Q: The target is a HEAT repeat domain-containing protein from Candidatus Micrarchaeota.

Target sequence: MASPSNPILERLMLNAIKDPGELAEFAASHENPEVCKEALDKLMKMDLLEERKAALICSVVKKTSHEPVARHALGYCAVSTLPDNVKARMLRKALDEIKFESVRKEMEAWLKEHGY

Starting minibinder: MSEEERAERQARLTAKFLKKHEGDPELVIKNAAHALEQSPLLKKFVVKYFGRKNIEKYIKKKEGSKDPNVREAAEKAKKALKELEASQ

Predicted complex (target, then binder):
Amino acid sequence: MASPSNPILERLMLNAIKDPGELAEFAASHENPEVCKEALDKLMKMDLLEERKAALICSVVKKTSHEPVARHALGYCAVSTLPDNVKARMLRKALDEIKFESVRKEMEAWLKEHGY
Amino acid sequence: MSEEERAERQARLTAKFLKKHEGDPELVIKNAAHALEQSPLLKKFVVKYFGRKNIEKYIKKKEGSKDPNVREAAEKAKKALKELEASQ
């Protein structure tokens, strides 16, 4: 029995989540950063409006305690086809809450390159 | 700004982001695969600006990954390149 650190169990827990908001909360709060990134990947595969996906992704960037998770989420936001002003508004709201200086600096650089 | 101009600008920025993060191949292949799926225009321009050979490099690096999501991303990117080739 490998319950405490069993990747199969963690994947089963992840597969049980059907609600996009719940999936994003799981991605933002789970202890294992690799499972968090997997949750983000599953969220991005869901048939949702791109704006809804981006909002959920930004919530993960703000809440996560894992720099690799924040960086992965930022990548998905950066490749989004949403209008630049919408992405800029979402990112600006997240800036003051970002826990990782390197990610904050990257978000600021992204905003500058988009003219914000 | 036209749909084509928007897609091209987005692709230039996407390619710049991916190139900046080439030290993280998992991030690169997952985000490239996602970008290539967004639309035919974005697929065309991401291939143009990030580079077909560069995408193929990351596919090769990650198609044998033990992580099924990483393998899936590599497979999706490979499919996108084949679709683009077939349409030209």

A: Every structure and binding outcome here is a computer prediction, not a measurement.

Q: What happens when the binder takes R to K at position 12 and L to E at position 13?

A: It ranks lower than the starting design, our baseline, and no reliable complex emerges. The binder's R12 has no lasting contact, but its L13 rests against the target's H114. Glutamate there may suffer from the target's nearby E113, though the substitutions are not separated.

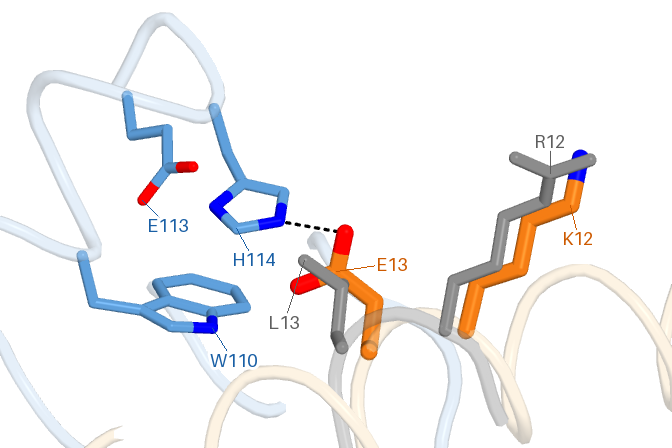
Binder substitutions L to E at position 13 and R to K at position 12 near target W110, E113 and H114, with old side chains gray, new ones orange and target residues blue. Here and below, any dashes link polar atoms that lie close in one sampled model; a bond that most other predictions lack is treated as absent in the text.

Q: What about R to H at position 9 and A to P at position 35?

A: Predicted affinity falls, and the binder's placement becomes uncertain. Its R9 forms a salt bridge with target D84, which a shorter, mostly neutral histidine would struggle to keep. Its A35 touches target V79 from the second helix, which proline could distort.

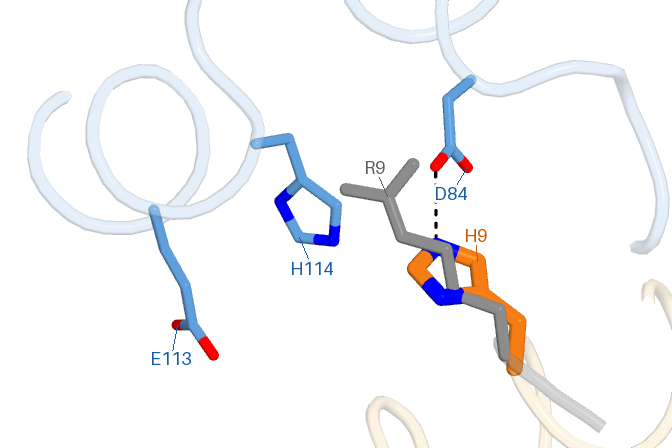
R to H at binder position 9, with target D84, E113 and H114.

Q: And F to Y at position 17 with E to D at position 72?

A: This ranks lower, without a dependable pose. The binder's F17 lies over target G75 and A78, where an added hydroxyl might lack a partner. Aspartate keeps the charge of the binder's E72 but may fall short of its salt bridge partner, target K45.

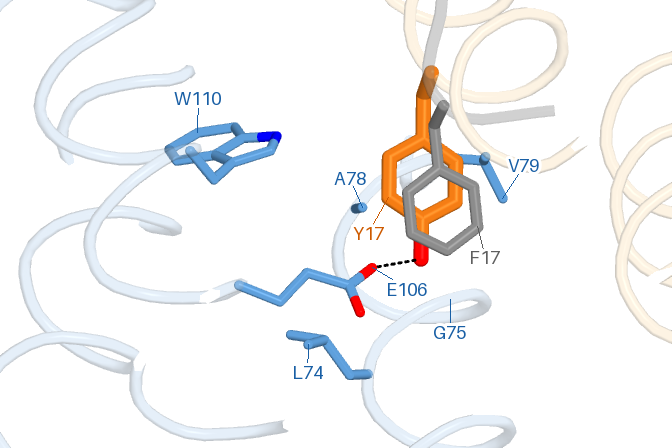
F to Y at binder position 17, with target G75, A78, V79 and E106.

Q: How does F to I at position 17 fare alongside N to Y at position 69?

A: Predicted affinity drops, and the model cannot settle on an arrangement. Isoleucine removes the flat ring covering target G75 and A78. The binder's N69 hydrogen bonds to target E38 and K45, a polar spot that tyrosine may crowd.

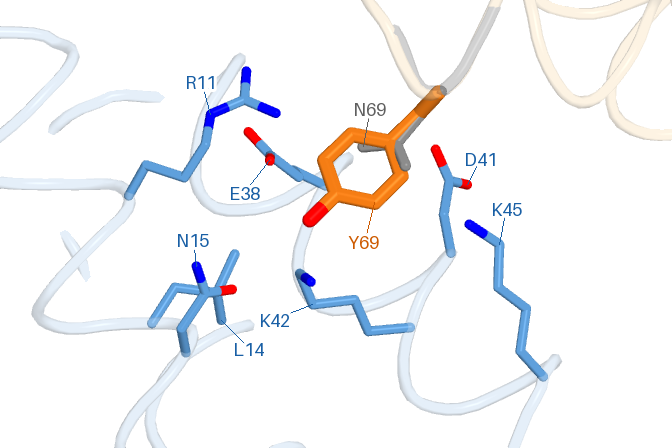
N to Y at binder position 69, overlaid on the baseline's pose, with target E38, D41 and K45.

Q: Suppose the step is F to D at position 17 and E to Y at position 72?

A: The variant ranks lower and has no trustworthy docking. Aspartate puts a charge where the binder's ring meets a nonpolar patch, and tyrosine gives up the salt bridge to target K45. Either could be costly.

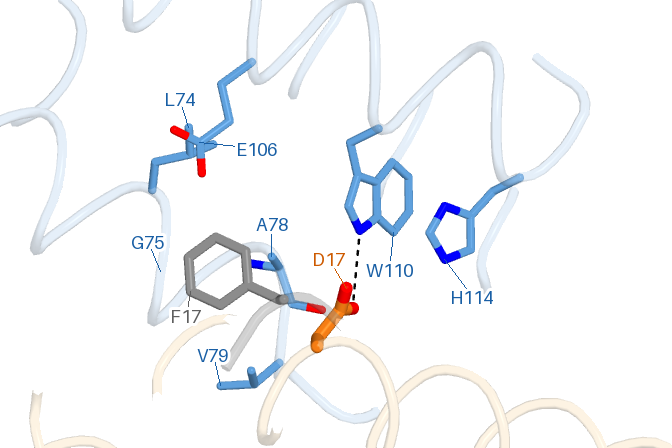
F to D at binder position 17, with target G75, A78, V79 and E106.

Q: What comes of L to N at position 27 and A to V at position 35?

A: A lower ranking, with the complex left unresolved. The binder's L27 leans on target R71, a contact that small, polar asparagine may not sustain. Valine fits helices less well than alanine and could crowd target V79.

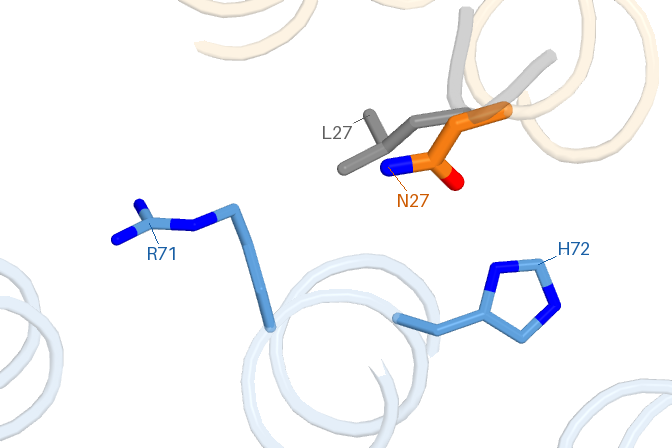
L to N at binder position 27, with target R71 and H72.

Q: Next, H to K at position 21 and K to L at position 30?

A: Predicted affinity falls, and no clear binding mode appears. The binder's H21 touches target R71 and hydrogen bonds to target E106; lysine could pair with the glutamate but be repelled by the arginine. Leucine cannot replace the salt bridge from binder K30 to target D41.

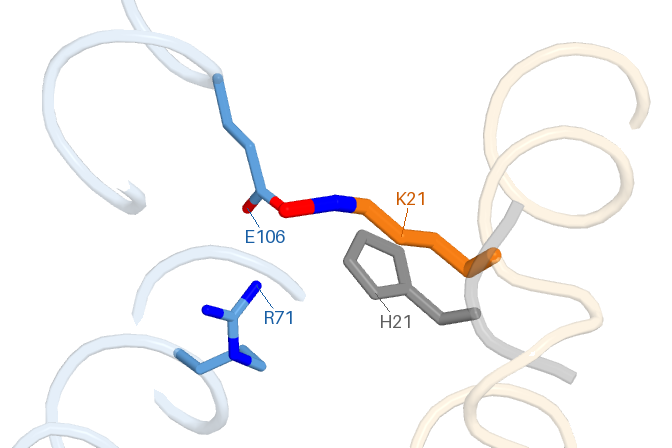
H to K at binder position 21, with target R71 and E106.

Q: How about R to Y at position 6 with K to F at position 30?

A: The pair ranks lower, leaving the pose in doubt. The binder's R6 has no persistent partner, so losing the charge that faces target D41 is the likelier cause, though that is an inference.

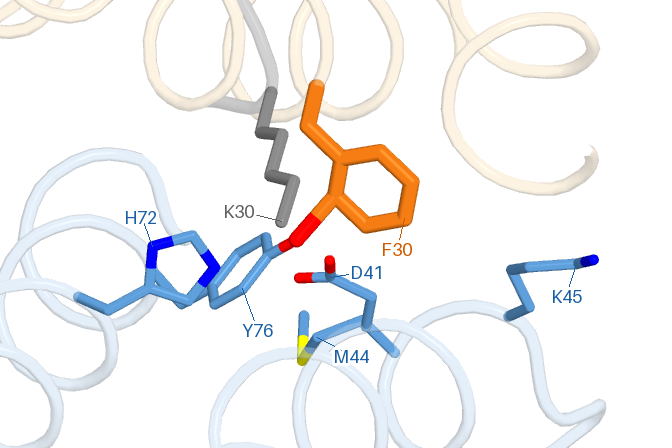
K to F at binder position 30, with target D41, H72 and Y76.

Q: What do A to M at position 35 and K to M at position 76 do?

A: They lower predicted affinity, and the chains find no convincing fit. The binder's K76 only grazes target K45. Methionine at position 35 may be too long for the space beside target V79.

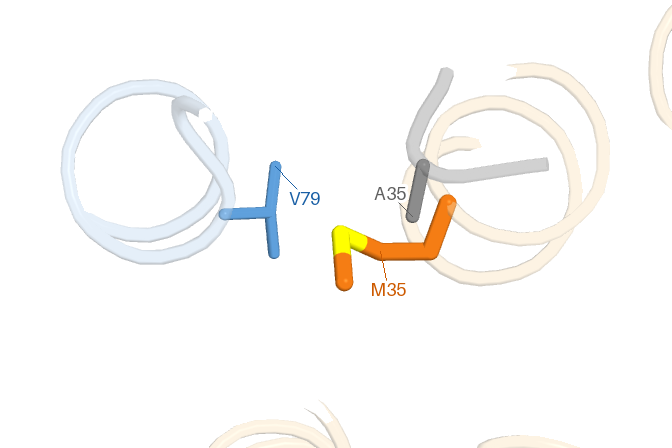
A to M at binder position 35, with target V79.

Q: And T to N at position 14 with K to T at position 76?

A: This step ranks lower, with no secure placement. The binder's T14 sits against target V79, and asparagine lacks its methyl group for that nonpolar contact. Threonine at position 76 might also weaken the binder's fifth helix.

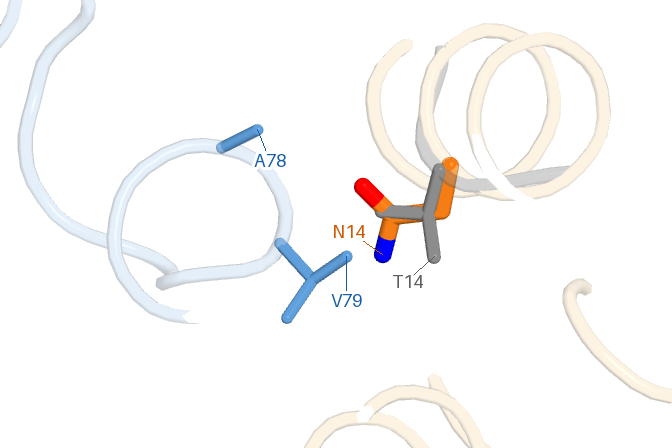
T to N at binder position 14, with target A78 and V79.

Q: What follows from Q to Y at position 10 and K to L at position 16?

A: Predicted affinity goes down, and the geometry is uncertain. The binder's Q10 hydrogen bonds to target K87 and the backbone of target A78 and S80, a network tyrosine is unlikely to reproduce. Leucine also forfeits binder K16's salt bridge to target E113.

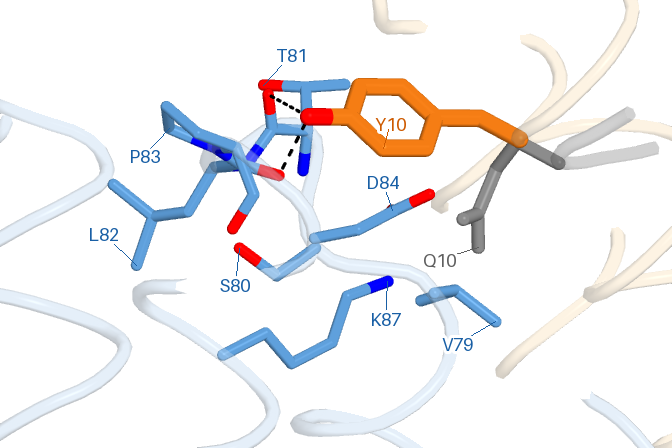
Q to Y at binder position 10, with target S80, T81 and K87.

Q: What about N to H at position 31 and H to Y at position 34?

A: The design ranks far higher and becomes the baseline. Like the asparagine, binder H31 lies against target G75 and Y76 and bonds to Y76's backbone, but it also contacts target H72 and bonds to its backbone. Binder Y34 keeps the histidine's contacts with target M44, Y76 and V79 and adds a hydrogen bond to target E50.

Both larger side chains seem to reach new polar partners while preserving the packing, so neither gets sole credit. Elsewhere, binder K20 meets target E106, while binder E26 loses its salt bridge to target K37.

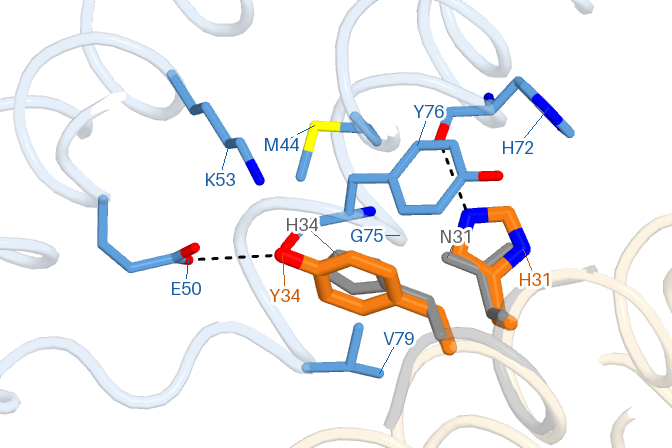
N to H at binder position 31 and H to Y at position 34, with target M44, E50, H72, Y76 and V79.

Q: What does L to Q at position 42 do?

A: Predicted affinity rises sharply, and the substitution is carried forward. In the binder's third helix, leucine only brushes target T81, whereas glutamine settles against it. Binder Q38 also gains contact with target S80 and a hydrogen bond to the backbone of target V79, and binder F17 now reaches V79. A polar side chain plausibly suits this serine and threonine loop and helps its neighbours seat.

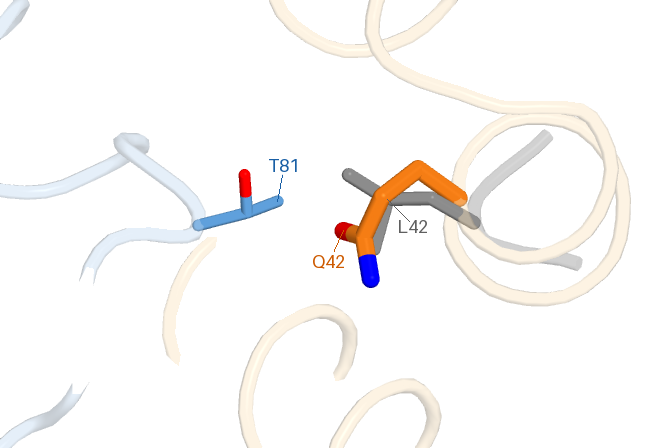
L to Q at binder position 42, with target T81.

Q: And F to W at position 17 with D to S at position 67?

A: This ranks higher, so both join the baseline. Binder W17 still covers target G75, A78 and V79, and its ring NH adds a hydrogen bond to target E106. Tyrosine, in its earlier pairing, brought no gain, so shape and donor placement may matter more than aromaticity alone.

Binder S67 has no stable contact, but removes a negative charge near target E38, which could contribute too. Binder E26 regains its salt bridge and binder N69 bonds to target D41, while binder K20 leaves target E106.

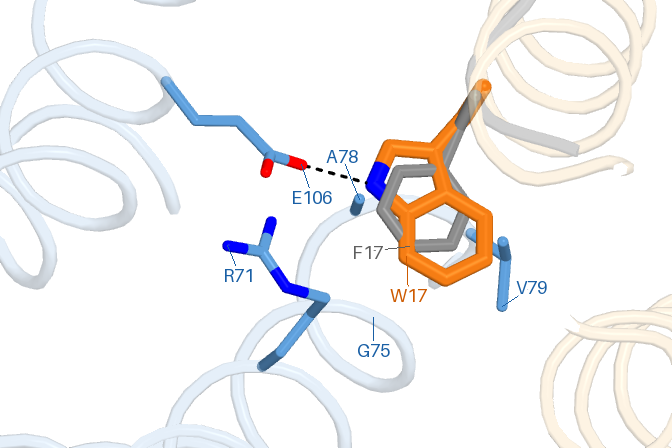
F to W at binder position 17, with target G75, A78, V79 and E106.

Q: How do H to M at position 21 and A to E at position 35 fare?

A: Predicted affinity falls steeply, and the baseline stays. Binder M21 loses histidine's hydrogen bond to target E106 and hardly reaches target R71. Binder E35 keeps only faint contact with target V79, a poor partner for a charge. Binder W17 also loses its bond to E106 and its contact with target A78. New interactions, including a salt bridge from binder K20 to target E113, apparently do not compensate.

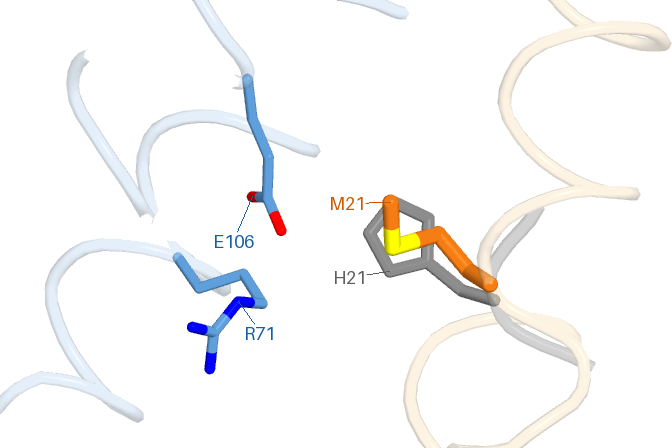
H to M at binder position 21, with target R71 and E106.

Q: What about L to N at position 13 and T to F at position 14?

A: The ranking is about the same, and neither is kept. Binder N13 stays against target H114 and adds a hydrogen bond, while binder F14 extends the contact with target V79 to A78. However, binder Q10 loses its bonds to target K87 and the A78 backbone, bonding instead to the backbone of target L82. The gains and losses may cancel.

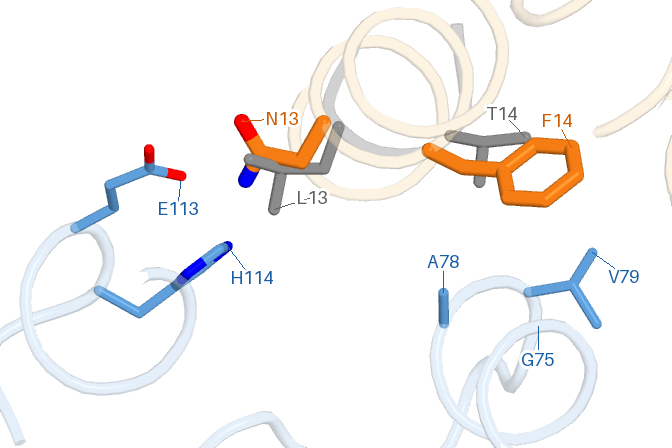
T to F at binder position 14 and L to N at position 13, with target A78, V79 and H114.

Q: And R to Y at position 9 with Y to I at position 34?

A: That ranks far lower and is not adopted. Binder Y9 trades the salt bridge with target D84 for a hydrogen bond and packing. Binder I34 retains target Y76 but loses M44, V79 and the bond to E50. Binder L13, A35 and Q38 also shed contacts, suggesting a wider loosening that cannot be pinned on either substitution.

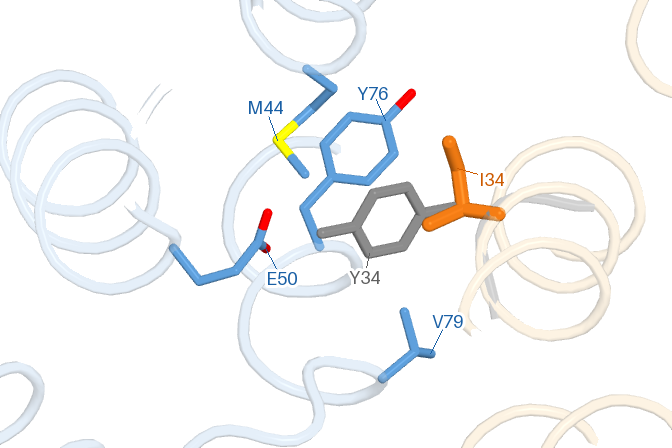
Y to I at binder position 34, with target M44, E50, Y76 and V79.

Q: Which design comes out best overall?

A: The one with H31, Y34, Q42, W17 and S67. It ranks far higher than the start and has a confidently predicted interface.

Its sequence: MSEEERAERQARLTAKWLKKHEGDPELVIKHAAYALEQSPLQKKFVVKYFGRKNIEKYIKKKEGSKSPNVREAAEKAKKALKELEASQ

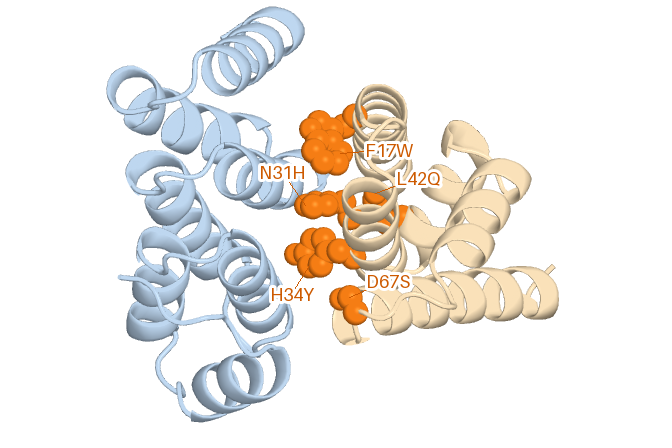
The whole final complex, with the target pale blue, the binder pale orange and side chains that differ from the start as orange spheres.

Q: What does this target want from a binder?

A: The predictions favor rings that cover the target's surface around G75, Y76, A78 and V79 while also hydrogen bonding: binder W17 to target E106, binder H31 to the backbone of target H72 and Y76, and binder Y34 to target E50. Glutamine at binder position 42, beside target T81, is the only gain isolated to one substitution.

Around that core, they favor keeping binder Q10 and Q38 at the target's S80 and T81 loop, and binder H21 near target E106. Complementary charges complete the interface: binder R9, K16, K30 and E72 face target D84, E113, D41 and K45, respectively. Binder positions 13 and 14 show some latitude.

The predictions disfavor replacing alanine at binder position 35, giving up the rings at 17 or 34, removing salt bridges, and placing acidic side chains near the target's own. These cautions come from paired substitutions, so each individual cost remains uncertain.